Mutating a minibinder against a PAS domain-containing protein

The target is a PAS domain-containing protein from Nitrobacteraceae.

Target sequence: MIAGRPISEICRELAVSAEISHQSILAQLLRMASLEAARTGTRHQDDASIRDRLVGTWDWDIANDRVYADSKFARLFGVNADLASQGTPLQDWLDAIHPDDIDDVAADISRSLTTGQVFSREYRVVSHGDIHWVYARGKCTLDSSGKAVRFPGAIVDITREKIEDYNLSIAPT

Starting binder sequence: MSRAEELHMRLVAIYFRYKNMPKEERKARLDELRRESSAVFEELAKEGTMLAKALGIIMRALLERLMRR

In silico complex, binder last:
Amino acid sequence: MIAGRPISEICRELAVSAEISHQSILAQLLRMASLEAARTGTRHQDDASIRDRLVGTWDWDIANDRVYADSKFARLFGVNADLASQGTPLQDWLDAIHPDDIDDVAADISRSLTTGQVFSREYRVVSHGDIHWVYARGKCTLDSSGKAVRFPGAIVDITREKIEDYNLSIAPT
Amino acid sequence: MSRAEELHMRLVAIYFRYKNMPKEERKARLDELRRESSAVFEELAKEGTMLAKALGIIMRALLERLMRR
């Protein structure tokens, strides 16, 4: 709570302001923080943990098929960090997605491209033999002619939340 | 529905038809998979739109991943 208001509401309002000002990556980061705060429910003392779990951002340059990502994001997906900063093909990132999730993730990315709707999805990434749960949110951006040219977004590692939820679901009673 | 979306749906149909085959049958028919999808990718490339390019990149990534399995 800040000034008696839930963090999720404040982040959502800031995301709208960022969208009006054409700051798409900032808007997606704020939308992600809002949703994560709402998912943790009534424990507003966990707001710092949300910021600590913001892994990073991506930006897909569709014309050149290059995805730019920060080094933390690249390591999560098992992509070389230097190549990620210079841009790598989308295929390198989709290849890291868990086999049971890839079809739905690809379909949601395609739907976002065709409809302009926000891409928002939890899925698993397989990296170095480990499974990481992620929450990703993005929206394509338009050039001056109104055509999609980039697809920026943000990602949060939610593995701890998934492990905690699983442990609660199987706890002996 | 745009032409790019129609061609995308054809690629999706090809992808799932081969994904739903038994693995050994799919491996035996990889040349057929490549031929069918290549024809559709060529039509999709003719659209010249950024949407068509983006959908093509996604579907090529899925098909390449499927063929490596």
């Amino acid at each position: 709570m800040i000034a008696g208001r839930p963090i999720s509401e404040i982040c959502r309002e800031l995301a709208v302001s960022a969208e009006i000002s054409h700051q798409s990556i900032l808007a997606q980061l704020l939308r992600m923080a809002s949703l994560e705060a709402a998912r943790t429910g009534t424990r507003h003392q966990d707001d710092a943990s949300i910021r600590d779990r913001l892994v990073g951002t991506w930006d897909w340059d569709i014309a050149n098929d290059r995805v730019y990502a920060d080094s933390k994001f690249a390591r999560l997906f098992g992509v070389n960090a230097d190549l990620a900063s210079q841009g790598t093909p989308l295929q390198d990132w989709l290849d890291a997605i868990h086999p049971d999730d890839i079809d739905d993730v690809a379909a949601d990315i395609s739907r976002s491209l065709t409809t302009g709707q926000v891409f928002s999805r939890e899925y698993r990434v397989v990296s170095h033999g480990d499974i990481h749960w992620v929450y990703a949110r993005g929206k394509c951006t338009l050039d001056s002619s109104g055509k999609a040219v980039r697809f920026p977004g943000a990602i949060v590692d939610i593995t701890r939340e998934k492990i905690e939820d699983y442990n609660l679901s199987i706890a002996p009673t | 529905m745009s032409r790019a979306e129609e061609l995308h749906m054809r690629l999706v149909a090809i992808y799932f038809r081969y994904k739903n085959m038994p693995k050994e049958e799919r491996k035996a028919r990889l040349d057929e998979l490549r031929r069918e999808s290549s024809a559709v990718f060529e039509e999709l490339a003719k659209e010249g739109t950024m949407l068509a390019k983006a959908l093509g990149i996604i579907m090529r990534a899925l098909l390449e991943r499927l063929m490596r399995r």

Every structure and outcome here comes from a prediction model, and none from a binding experiment.

1. The first step pairs Y15H in binder helix 1 with A54M in helix 3. Y15 hydrogen-bonds to the target's D103, and A54 sits against its W60, I62 and L113. The calculation strongly disfavors the pair, so the starting sequence remains the working design. The variant has no reliable placement on the target. Methionine may overfill the alanine's space, or the shorter histidine may miss D103.

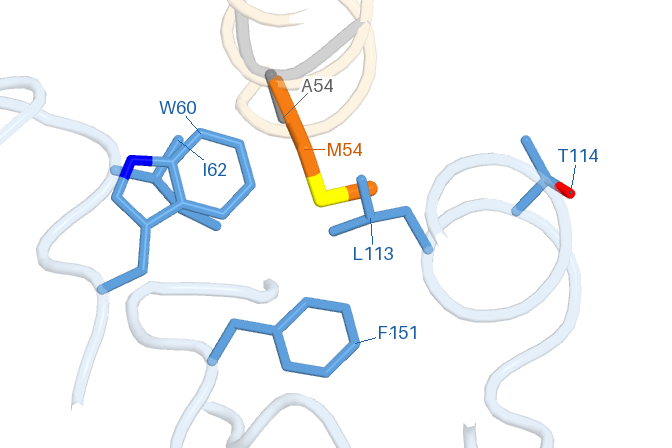
A54M overlaid on the earlier pose near target W60, I62 and L113, with the old side chain gray, the new one orange and target residues blue. Each close-up shows one of several predicted models, with close polar atoms joined by dashes; the text counts only contacts that most of the models share.

2. L51E and I57F both alter helix 3, where L51 touches target L113 and I57 lies across target W60, D65 and L90. This variant comes out far behind in the prediction and is dropped. Its binding position is uncertain. Glutamate puts a charge beside a hydrophobic residue, and a rigid ring may not fit where isoleucine does; either could be responsible.

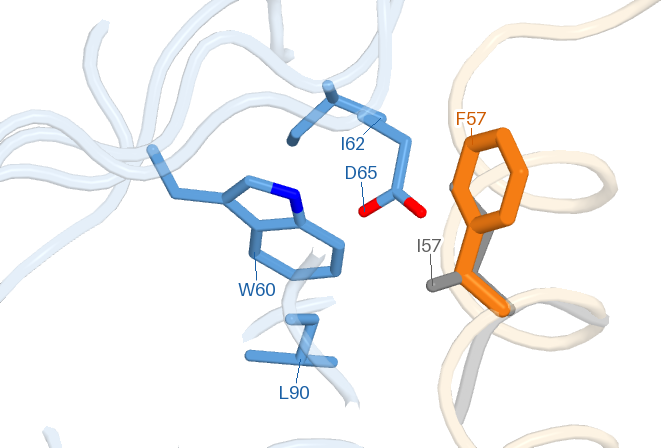
I57F beside target W60, I62, D65 and L90.

3. Next come L55I and E64M, also in helix 3. L55 rests on target S110, while E64 only grazes target Q91. The mutations are predicted to weaken binding greatly and are not kept. No dependable complex emerges, leaving the cause open, although isoleucine branches closer to the backbone than leucine and may sit less comfortably in the helix.

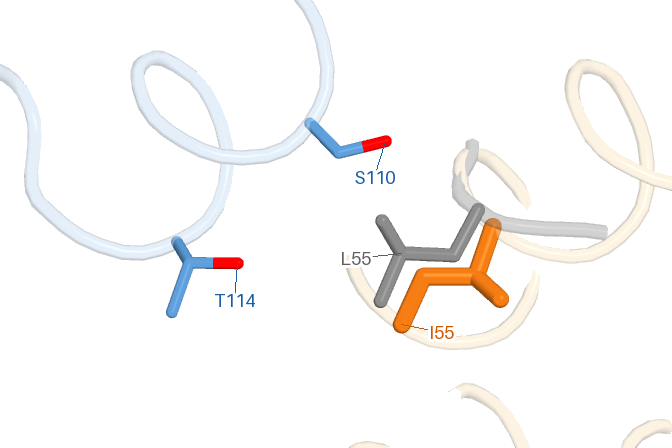
L55I near target S110 and T114.

4. E64R is combined with R68K, which replaces an arginine near the end of helix 3 that forms a salt bridge with target D95. The pair is strongly favored by the calculation and becomes the working design. R64 now lies against target Q91 and hydrogen-bonds to it, whereas K68 loses the bridge and just brushes Q91. Position 64 is the likelier source of the gain, perhaps also because it removes a negative charge near D95, but the mutations are not tested separately.

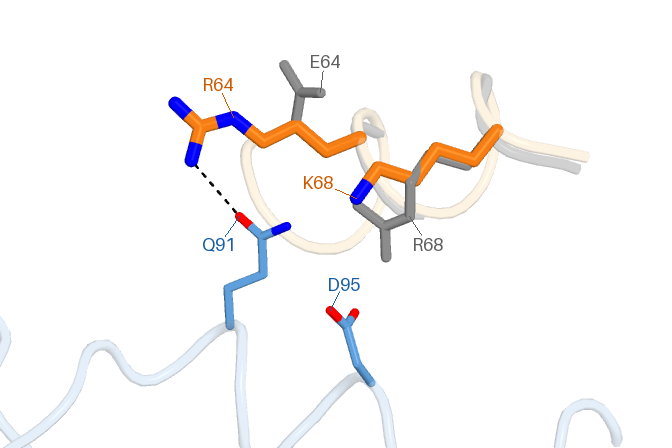
E64R and R68K with target Q91 and D95.

5. F16Y adds a hydroxyl to a helix 1 ring that touches target D103, and K68R returns arginine to the position where lysine skims Q91. Binding is predicted to strengthen greatly, and both mutations enter the working design. Y16 hydrogen-bonds to D103, R68 recovers the salt bridge with D95, and binder I58 gains contact with target A106. Having R64 and R68 together plausibly helps, though their share cannot be separated from that of Y16.

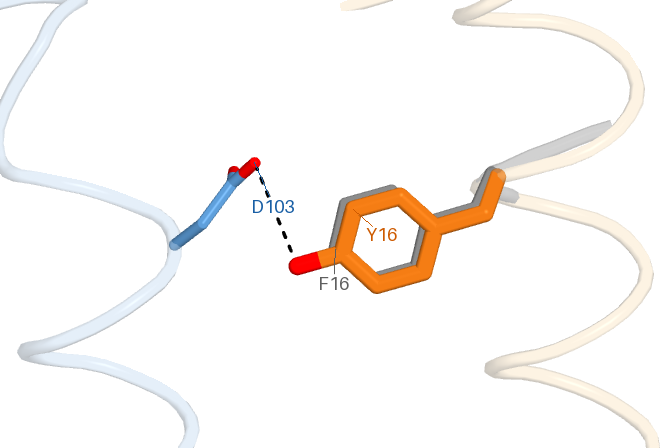
F16Y beside target D103.

6. E5P changes a helix 1 residue resting on target T114, and L51F changes the leucine against target L113. The prediction puts this variant far behind, and it is set aside. F51 still touches L113, but P5 has no lasting contact with the target. Proline lacks the backbone NH used in helical hydrogen bonds and may disturb helix 1; the larger ring could also be costly.

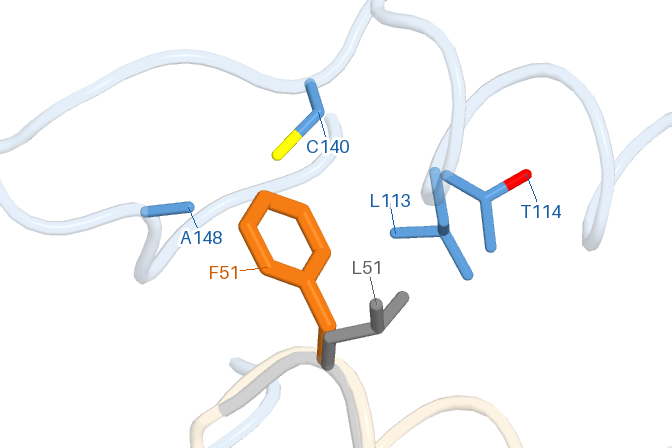
L51F among target L113, T114, C140 and A148.

7. Two conservative mutations follow, I57V and R65K. I57 covers target W60, D65 and L90. Binder R65, in helix 3, hydrogen-bonds to the backbone of target L94, D95 and I97 and lies against D95 and I102. The calculation heavily disfavors the pair, leaving the working design unchanged. V57 keeps the same neighbors, but K65 retains only the D95 backbone bond and the I102 contact. Lysine's single amino group probably cannot span the carbonyls that arginine's broad guanidinium group reaches.

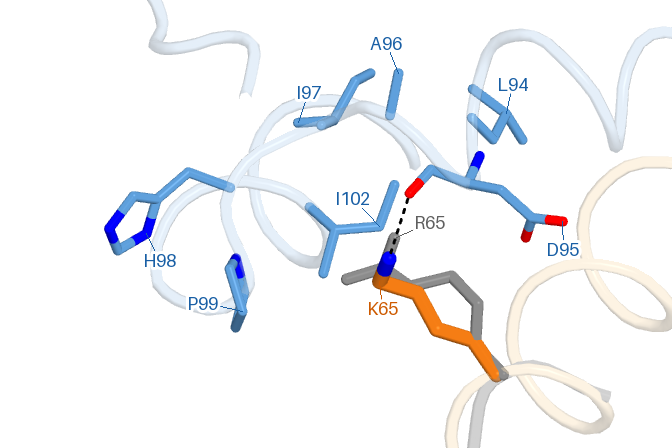
R65K beside target residues L94 through P99 and I102.

8. H8L replaces a helix 1 histidine at the fringe of target S110, while I57L rearranges the branching of the side chain on W60. The result falls far behind in the prediction and is discarded. The model finds no convincing pose. Since H8 makes so little contact, a requirement for isoleucine's shape at 57 is a reasonable but unproven explanation.

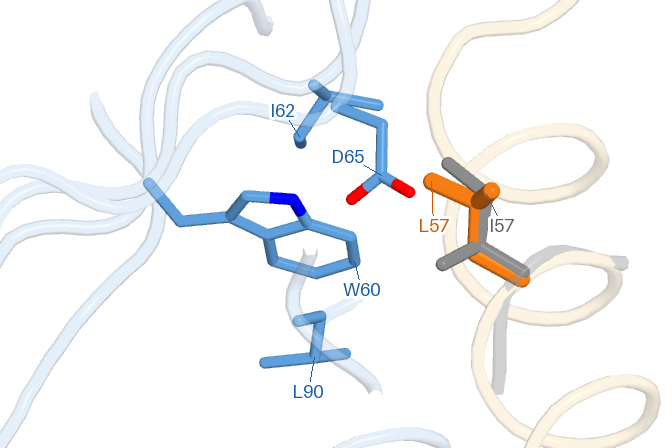
I57L overlaid on the earlier pose near target W60, I62, D65 and L90.

9. This step makes K53Q and R64P in helix 3. K53 touches target A63 and hydrogen-bonds to its backbone; R64 engages Q91. Predicted binding weakens sharply, so neither is kept. Q53 bonds to the backbone of both target I62 and A63, but P64 loses Q91. Binder R65 trades its backbone bonds to D95 and I97 for a salt bridge with D95. Proline probably distorts this part of the helix.

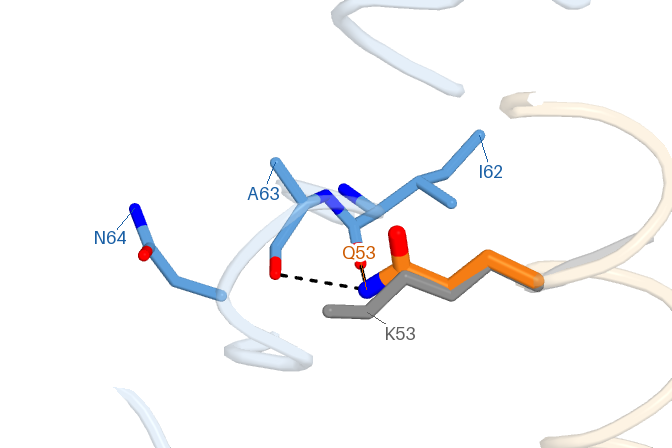
K53Q with target I62, A63 and N64.

10. I57V, at the W60 patch, is now paired with R64Q, at the Q91 contact. The variant is strongly disfavored by the calculation and is dropped. V57 keeps its neighbors and Q64 still hydrogen-bonds to Q91, so the contacts do not explain the loss. Looser packing by valine or the missing positive charge might.

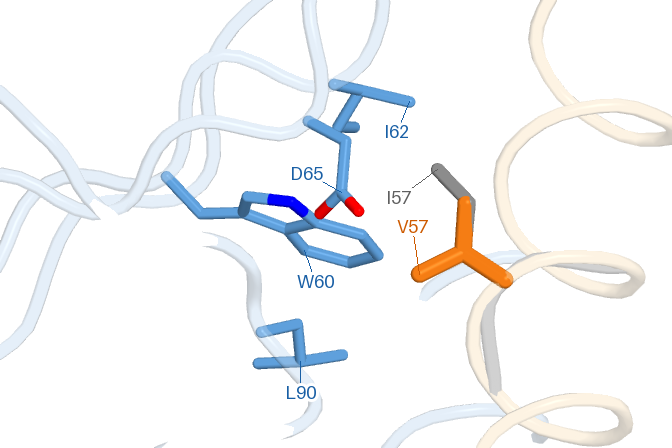
I57V against target W60, I62, D65 and L90.

11. L51E and A54M are tried together, changing both binder residues that touch target L113; A54 also meets W60 and I62. They come out far behind in the prediction and are not adopted. As in steps 1 and 2, no trustworthy pose forms. Charge and added bulk both seem ill suited to this hydrophobic patch, although neither mutation appears alone.

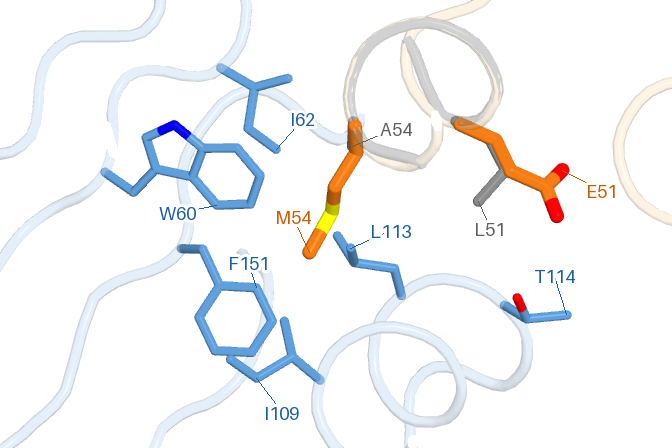
A54M and L51E overlaid on the earlier pose near target W60, I62, I109 and L113.

12. I57R and R65Y replace the isoleucine on W60 and the arginine that bonds to the target backbone around D95. The pair is predicted to weaken binding greatly, and the working design stands. R57 gains a salt bridge with target D65 and backbone bonds to I62 and A63, but it leaves L90, and binder K53 loses A63. Y65 touches target P99 and I102 while keeping only the I97 bond. The new polar contacts apparently do not repay what is lost.

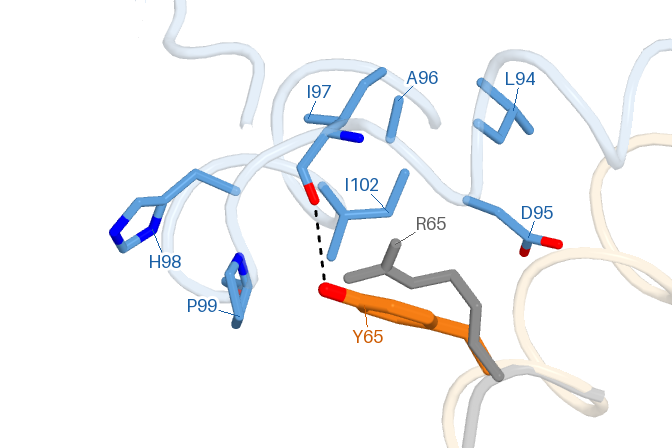
R65Y beside target residues L94 through P99 and I102.

13. Y16F removes the hydroxyl bonded to target D103, and M50G removes a helix 3 side chain resting on target I62, A63 and A148. The variant comes out behind in the prediction, by a clear but not large margin, and is not kept. F16 still touches D103, G50 scarcely reaches I62 and A148, and binder K53 picks up I62. Lost methionine packing and glycine's flexibility are plausible causes, though the hydroxyl may contribute.

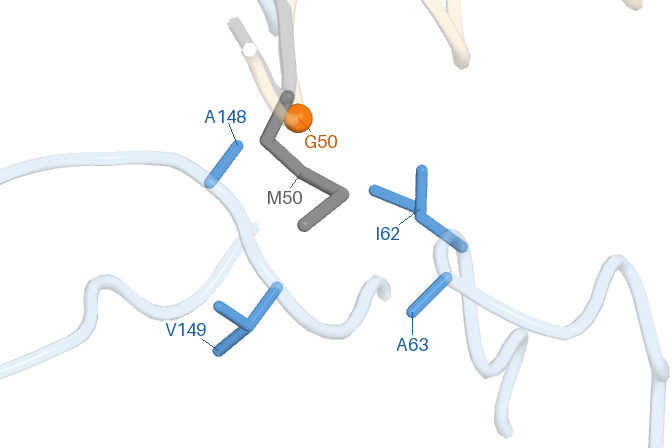
M50G near target I62, A63, A148 and V149.

14. M50W and L51Y place aromatic rings at the binder positions facing target I62, A63 and A148 and target L113, respectively. The calculation disfavors them by a wide margin, and both are dropped. W50 turns to target L113, C140 and V149, while Y51 makes no consistent contact. The rings seem too large to reproduce the original fit.

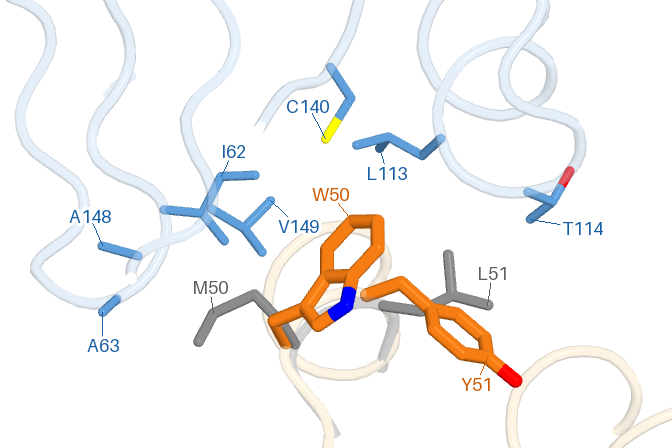
M50W and L51Y among target I62, A63, L113, C140, A148 and V149.

15. L51N and R64D alter the binder's contacts with target L113 and Q91. Binding is predicted to weaken greatly, so the working design is retained. N51 exchanges L113 for a backbone bond to target A148, D64 hardly reaches Q91, and binder R65 loses its bond to D95. Reduced hydrophobic packing and a negative charge near D95 could each contribute.

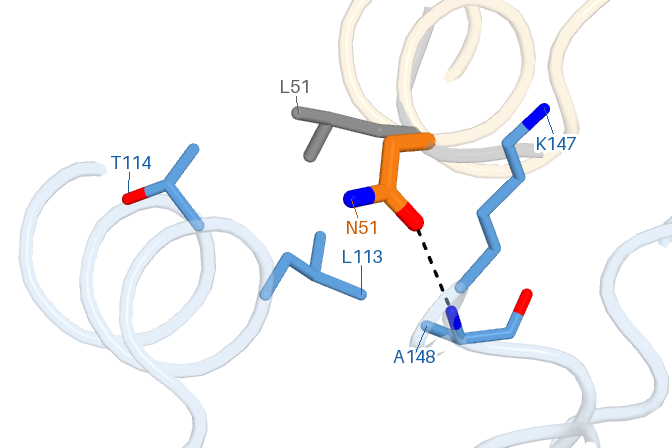
L51N near target L113, T114, K147 and A148.

16. L62R changes a helix 3 leucine against target I102 and A106, and R69L changes the binder's terminal residue, which has no stable target contact. The prediction is essentially unchanged, and the mutations are not carried forward. R62 keeps A106 and forms a salt bridge with D103, but leaves I102. Binder I58 loses A106, R64 no longer lies against Q91, and R65 loses its D95 bond. Gains and losses appear to cancel.

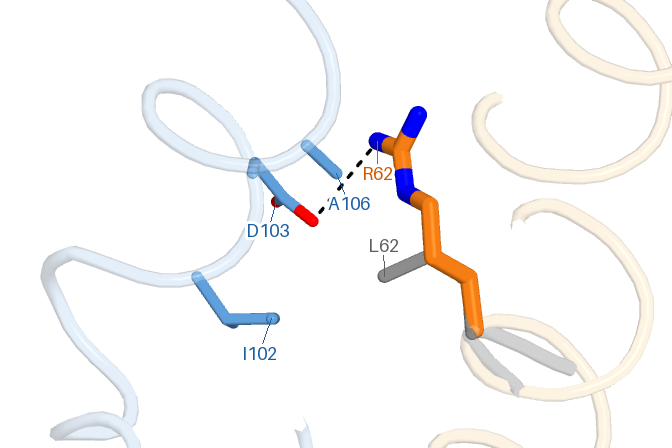
L62R with target I102, D103 and A106.

17. Y16N replaces the tyrosine bonded to target D103, and R69Q neutralizes the free terminal side chain. The pair comes out clearly ahead in the prediction and becomes the working design. Neither new residue holds a contact with the target, so the contacts leave the gain unexplained. The Y16 hydrogen bond is evidently dispensable here, perhaps because binder Y15 and K19 already engage D103.

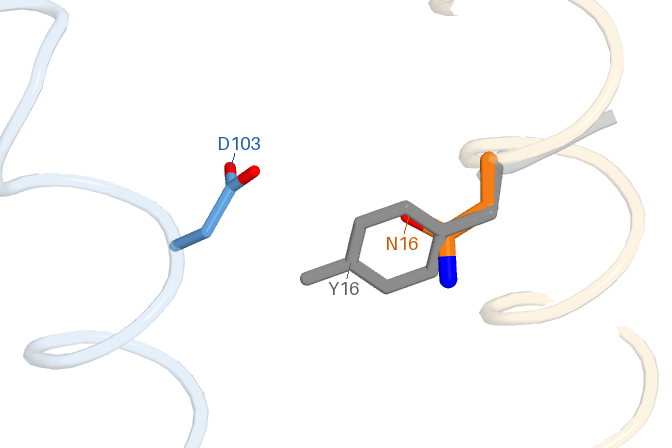
Y16N near target D103.

The best design overall is that of step 17. It carries F16N, E64R and R69Q relative to the start and comes out far ahead of it in the prediction.

Final binder sequence: MSRAEELHMRLVAIYNRYKNMPKEERKARLDELRRESSAVFEELAKEGTMLAKALGIIMRALLRRLMRQ

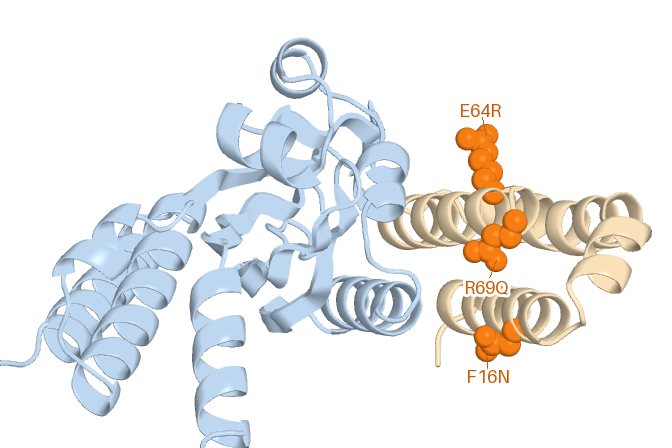
The final complex, with the target pale blue, the binder pale orange and side chains that differ from the start as orange spheres.

The predictions favor a binder whose helix 3 lays closely fitted nonpolar side chains over target W60, I62, L90, I109 and L113. That means methionine at binder position 50, leucine at 51, a small alanine at 54 and isoleucine at 57, with L55, I58, A61 and L62 continuing the surface and K53 bonding to the backbone of target A63. Farther along, they favor arginines: at 64 for target Q91, at 65 for the backbone of L94, D95 and I97, and at 68 for the D95 side chain. Helix 1 meets target D103 through Y15 and K19, while position 16 needs no aromatic ring and position 62 can accommodate arginine.

Because every step changes two residues, the cautions apply to combinations. The predictions argue against added bulk or charge at 50, 51, 54 and 57, even conservative replacements of I57 or R65, an acidic residue at 64, and proline or glycine at these helical contacts. They do not favor new hydrogen bonds obtained at the expense of existing packing.